The surface this nanobody covers has two parts: a strand running into a tryptophan-bearing loop, and a helix presenting phenylalanine and glutamine. It belongs to UPF0235 protein BEH94_00945, from unclassified Candidatus Altiarchaeales. All structures and binding outcomes here are computed predictions, not measurements.

Target sequence: MLEALKQSKSGTLIDIEVVPNSKKESMEYDSWTQRIKVKIKEPAVKGKANAGIIKKFTKLFGRCEIKIVSGNLSRKKTLLVSGGEVENISGILFNEIQRPEFSKQKPV

Starting nanobody: QVQLVESGGGLVQAGGSLRLSCAASGRTSGLAAMAWFRQAPGKEREFVAAVVLPSKTFYADSVKGRFTISRDNAKNTVFLQMNSLKPEDTAVYYCAASSILSAVTSPESYDYWGQGTQVTVSS

This is the structural model for those sequences.
């Protein structure tokens, strides 16, 4: 999963791939592409997917500014989490990947 | 494509130990997670333990402190050391793997499955 993250001068860069038109929102890591797959309900319509991605990641990290620094018109995007440390951001993403919204099959 | 082969199952008395192995072959360089699940007769398949590569481990509460998952990076082999075995541990044990990291305790997170190995713990 760290392969999707890079430290920069301004914070942490995150390589993602947006999967639009999903039945439910989720997040997973694809080790073959080395990207965080972000499943969203929004269609692949200009502006709506980007706004949804920024909103989702802003809510997830709370105190950090989120920008799309590459791939505004592409499903393959790079995000900047301003001021974020790679190790901390990685831990938060890992925990989010473990929280499927509709899973009823978690062990007791 | 990844193939998984389990070994090490058998019959053991309560309080005994077994070590399960799962050898992965094929396109293994892209694996993100490997796990053990088990299924007893009449029950749903349940999570036992997982390793998120390279080394982060997770355990079901029912086996924590008794079972240890480990791996040999050179051979893409994952082990489950099972100590202090109880009759309730009797099940078919399945190895699972995925190139996608998602919820590690969910069977739906894993694309590749072994055939299973029987573990029977007698009282």

Numbering runs sequentially along each chain, without an antibody scheme. At the start, binder CDR3 residues 99 to 104 reach both target E28 to W32 and the helix residues F94 and Q98. CDR1 meets target S31 and W32, while CDR2 rests against F94.

## Mutant 1: I100V

From the prediction, I'd call I100V a loser for binding. In CDR3, I100 lies against target E28 and D30, whereas the valine mutant has no reliable placement. Valine is one carbon shorter and may cover too little of these acidic side chains' nonpolar stems. I100 stays.

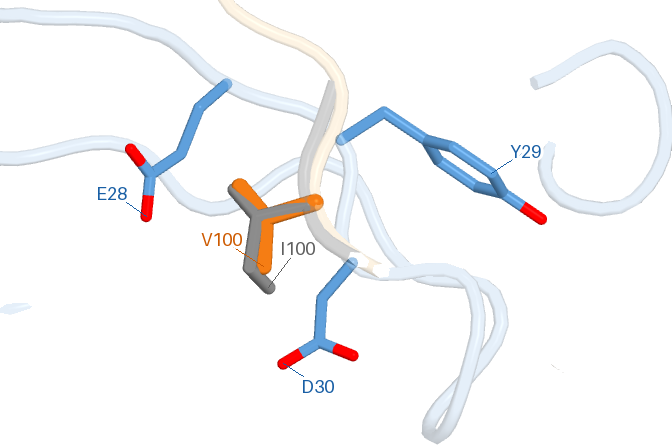
I100V beside target E28, Y29 and D30, with the old side chain gray, the new one orange and target residues blue. These views use one predicted model apiece and draw its polar contacts as dashes; a bond that most other predictions lack is treated as absent in the text.

## Mutant 2: G30K

The model's output for G30K is improved binding. This CDR1 position keeps its backbone hydrogen bond to target S31 and gains a side chain that leans on W32. Lysine's long stem and positive tip both suit an aromatic ring, which plausibly explains the gain. K30 joins the running best.

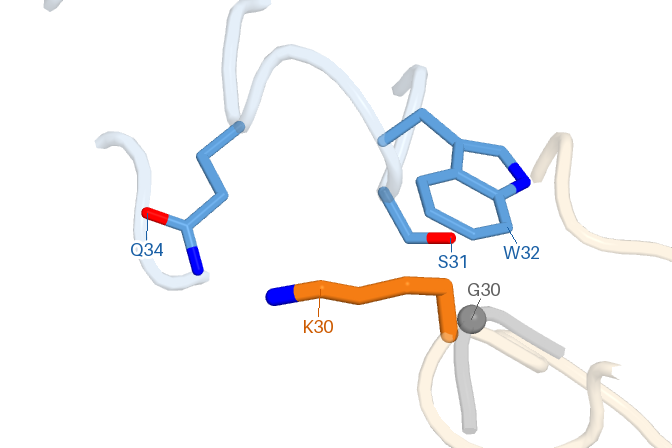
G30K with target S31, W32 and Q34.

## Mutant 3: S102F

Here's what S102F does to this binder: it sharply lowers predicted affinity. The backbone of CDR3 S102 hydrogen-bonds to target Q98, but the mutant cannot be placed with confidence. A phenyl ring may be too bulky where the backbone comes this close to the helix. Serine remains.

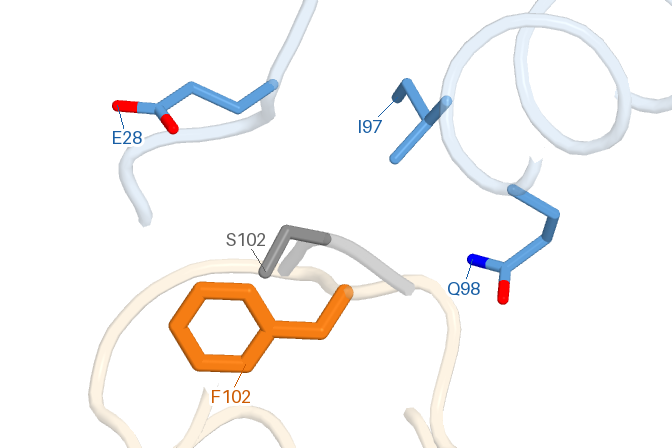
S102F laid onto the earlier design's pose, with target E28, I97 and Q98.

## Mutant 4: L101Y

In this binder, L101Y greatly reduces modelled binding. L101 in CDR3 pairs backbones with target Y29 and nestles against Y29 and F94, bridging strand and helix. Tyrosine yields no convincing complex, perhaps because its rigid, polar-tipped ring fits this hydrophobic spot poorly. Leucine is retained.

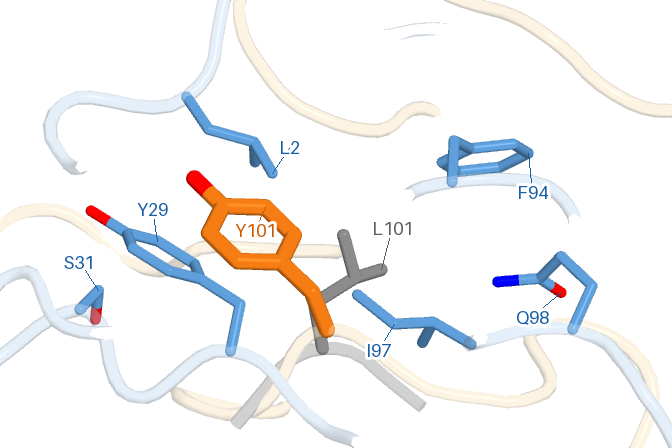
L101Y laid onto the earlier design's pose, with target residues including Y29, F94 and I97.

## Mutant 5: L31P

The L31P mutant is expected to bind far less avidly than the running best. Binder L31, in CDR1, only grazes target S31, yet proline leaves the whole pose uncertain. So faint a contact hardly explains this; proline may instead distort the backbone beside binder K30. The substitution is dropped.

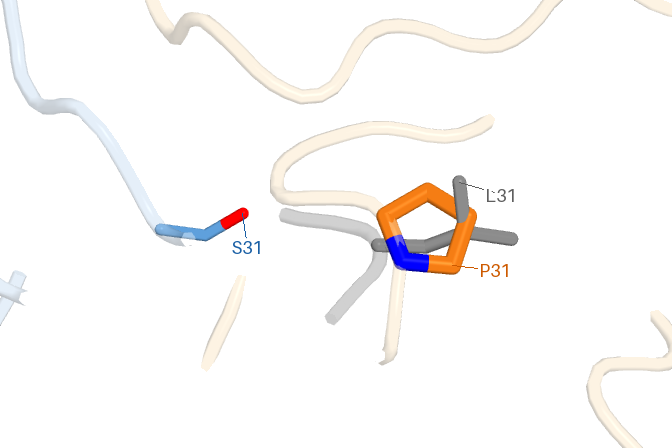
L31P with target S31.

## Mutant 6: A103L

In the model, A103L renders the binder stickier toward the target. CDR3 A103 just brushes target I97 and Q98, while leucine settles against Q98 and the target's own S103. The longer nonpolar side chain probably fills space near the helix end. L103 is carried forward.

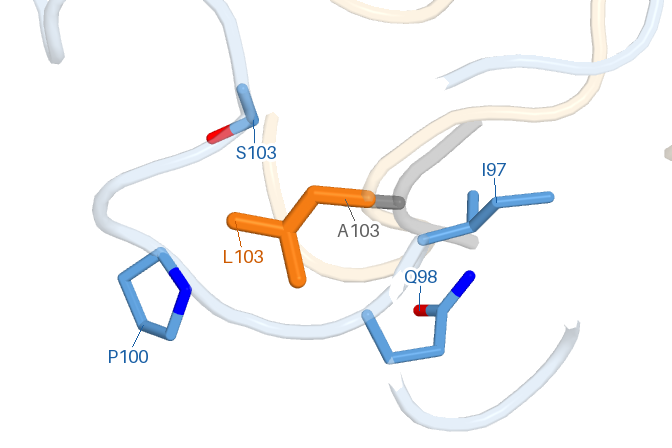
A103L with target I97, Q98, P100 and S103.

## Mutant 7: L31E+L101F

I'd call L31E+L101F a heavy loser for predicted binding. Binder L31 skims target S31, and L101 contacts target Y29, F94 and I97; the double mutant finds no dependable pose. A ring at 101 may crowd the site, as suspected for tyrosine, but the new charge at 31 could also contribute. Neither is kept.

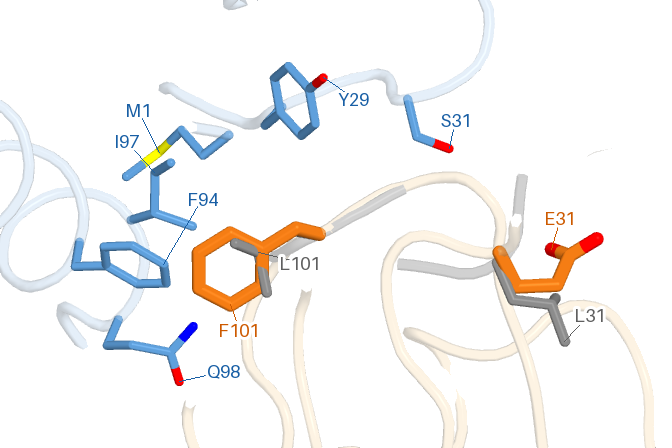
L31E+L101F with target residues including Y29, S31, F94 and I97.

## Mutant 8: K30W

For K30W, the model reports impaired binding. Tryptophan, like lysine, keeps the backbone hydrogen bond to target S31 and lies against W32, so the contacts do not explain the loss. Lysine's flexibility or charge may suit this edge better than a second ring. K30 stays.

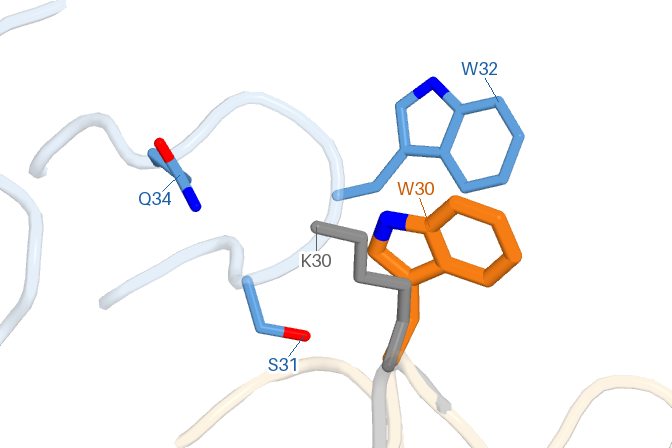
K30W with target S31, W32 and Q34.

## Mutant 9: F58M

Here's the computed effect of F58M: it raises affinity. Although CDR2 F58 touches target F94 in the starting design, it has no consistent contact in the running best. Methionine reaches F94 again, probably because its flexible chain adapts to the ring more easily. M58 is adopted.

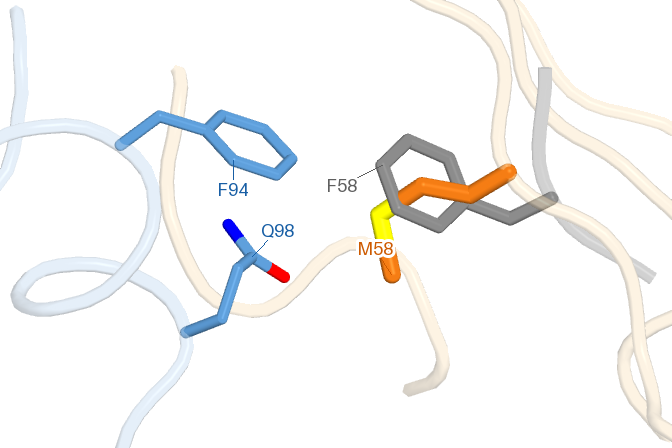
F58M with target F94 and Q98.

## Mutant 10: A33M

In this binder, A33M does not appreciably alter predicted binding. Neither residue at this CDR1 position makes lasting contact with the target, so the added hydrophobic length apparently has no partner there. Alanine remains.

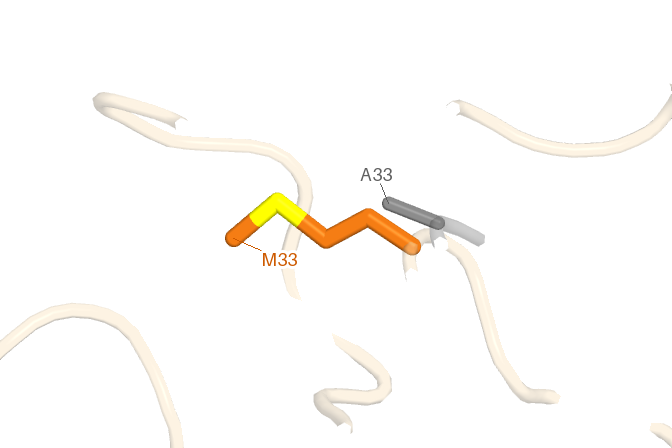
A33M, with no target residue close enough to draw.

## Mutant 11: R27K

The R27K mutant is predicted to bind about as well as the running best. CDR1 R27 rests on target W32, which lysine only brushes. That contact seems dispensable, although both residues are positive and the role of charge goes untested. R27 is retained.

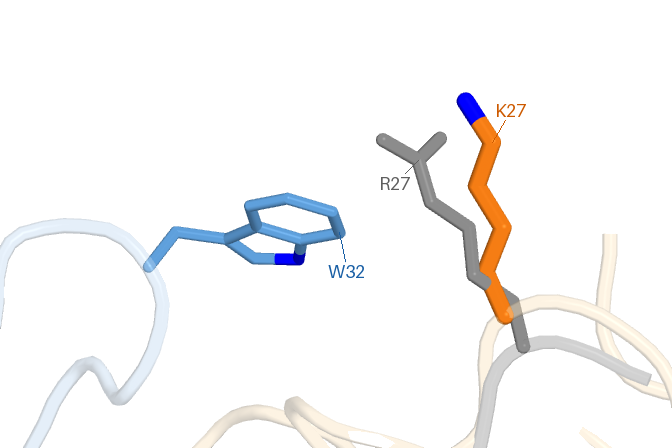
R27K with target W32.

## Mutant 12: V104Q

As modelled, V104Q renders the binder much less sticky. CDR3 V104 holds target Q98 through both a backbone hydrogen bond and close packing, whereas glutamine gives no trustworthy arrangement. A longer, polar side chain may unsettle the compact fit supporting that bond. Valine stays.

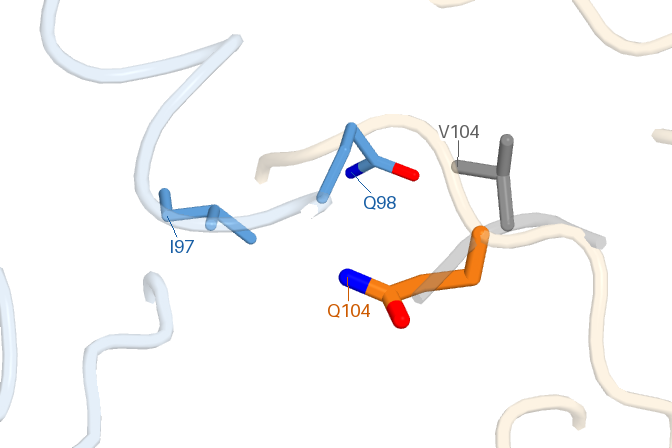
V104Q laid onto the earlier design's pose, with target I97 and Q98.

## Mutant 13: S99H

I'd call S99H roughly neutral for predicted binding. This CDR3 position keeps its backbone hydrogen bonding to target S31, and histidine adds packing against W32 without evident benefit. The backbone seems to do the main work here. S99 remains.

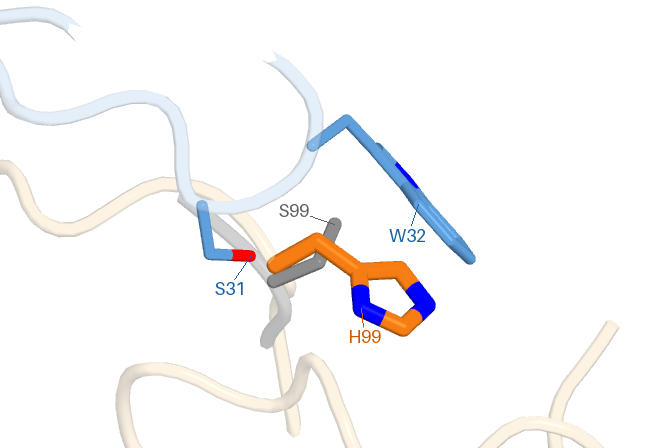
S99H with target S31 and W32.

## Mutant 14: I100G

The model's output for I100G is severely impaired binding. Glycine removes the side chain that covers target E28 and D30, and no well-defined complex emerges. The loss exceeds valine's, suggesting that coverage matters, though glycine may also loosen CDR3. Isoleucine is kept.

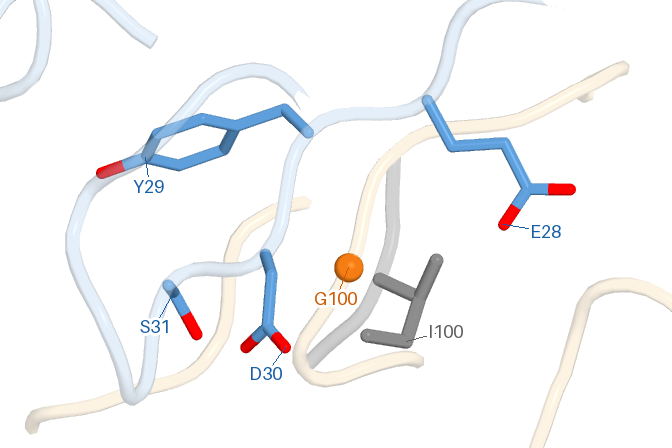
I100G with target E28, Y29, D30 and S31.

## Mutant 15: L101I

Here's what L101I does: it leaves computed affinity about unchanged. Isoleucine preserves the backbone pairing with target Y29 and the packing against Y29 and F94, but gives up M1 and I97. Elsewhere, binder K30 gains packing against target S31, and binder R27 loses W32. A branched aliphatic bridge between the target's rings appears sufficient. L101 stays.

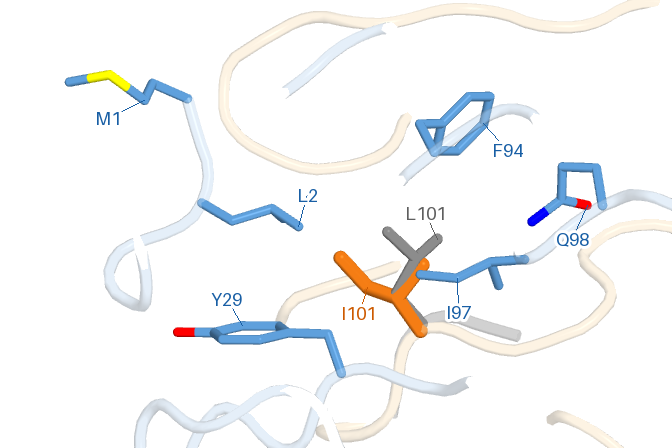
L101I with target residues including M1, Y29, F94 and I97.

## Mutant 16: A32V+P54K

In this binder, A32V+P54K boosts predicted binding. In CDR1, valine sits against target Y29 and S31, which alanine only grazes. In CDR2, P54 has no stable contact, while lysine lightly touches the oppositely charged target E3. Binder L53 also gains packing against target L2, and binder K30 against target S31. Better filling and a freer CDR2 are both plausible causes, but neither substitution is tested alone. Both are carried forward.

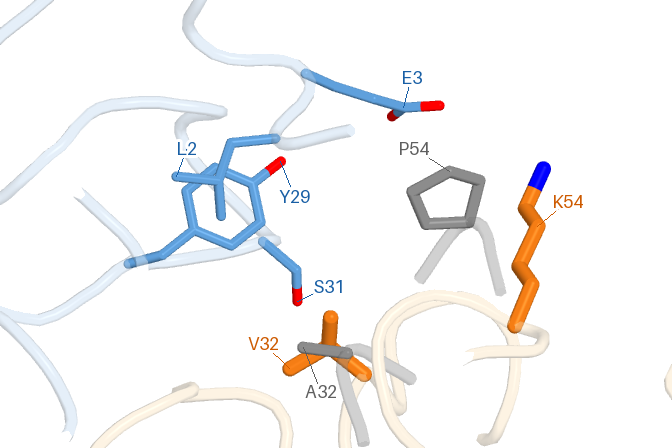
A32V+P54K with target L2, E3, Y29 and S31.

## Mutant 17: P107T

The P107T mutant is expected to bind much as the running best does. This CDR3 position makes no steady contact with either side chain, and proline's rigidity seems unnecessary here. P107 remains.

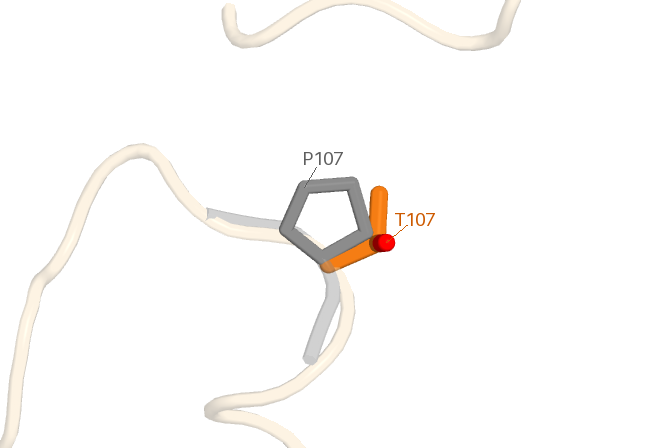
P107T, with no target residue close enough to draw.

## What this target wants

The overall best design carries G30K+A32V+P54K+F58M+A103L. It is predicted to bind far better than the start, with a confidently modelled interface.

Final nanobody: QVQLVESGGGLVQAGGSLRLSCAASGRTSKLVAMAWFRQAPGKEREFVAAVVLKSKTMYADSVKGRFTISRDNAKNTVFLQMNSLKPEDTAVYYCAASSILSLVTSPESYDYWGQGTQVTVSS

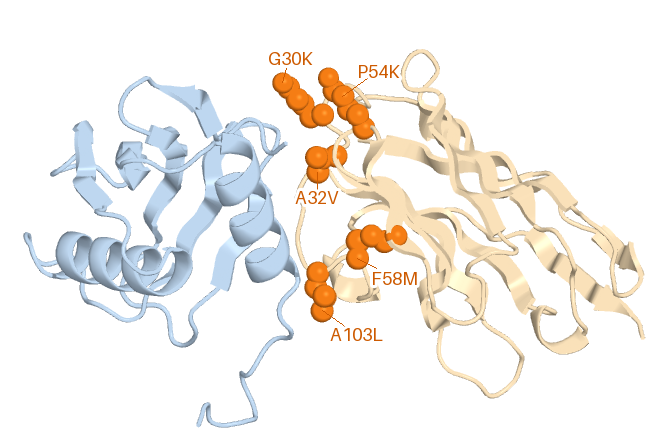
The final complex, with the target pale blue, the binder pale orange and side chains that differ from the start as orange spheres.

The predictions favor a CDR3 whose backbone hydrogen-bonds to target S31, Y29 and Q98, supported by aliphatic side chains. On the binder, that means isoleucine at 100 over target E28 and D30, leucine or isoleucine at 101 between Y29 and F94, and small serine at 102, leucine at 103 and valine at 104 around Q98. Position 99 accepts serine or histidine.

Around this core, they favor flexible side chains against the target's rings: lysine at binder 30 for W32, and methionine at 58 for F94, alongside binder V52 and K56. Valine at 32 and lysine at 54 are favored as a pair, while the substitutions tried at 27, 33 and 107 make little difference.

The predictions argue against shrinking binder residue 100, placing aromatic rings at 30, 101 or 102, and introducing proline at 31 or glutamine at 104.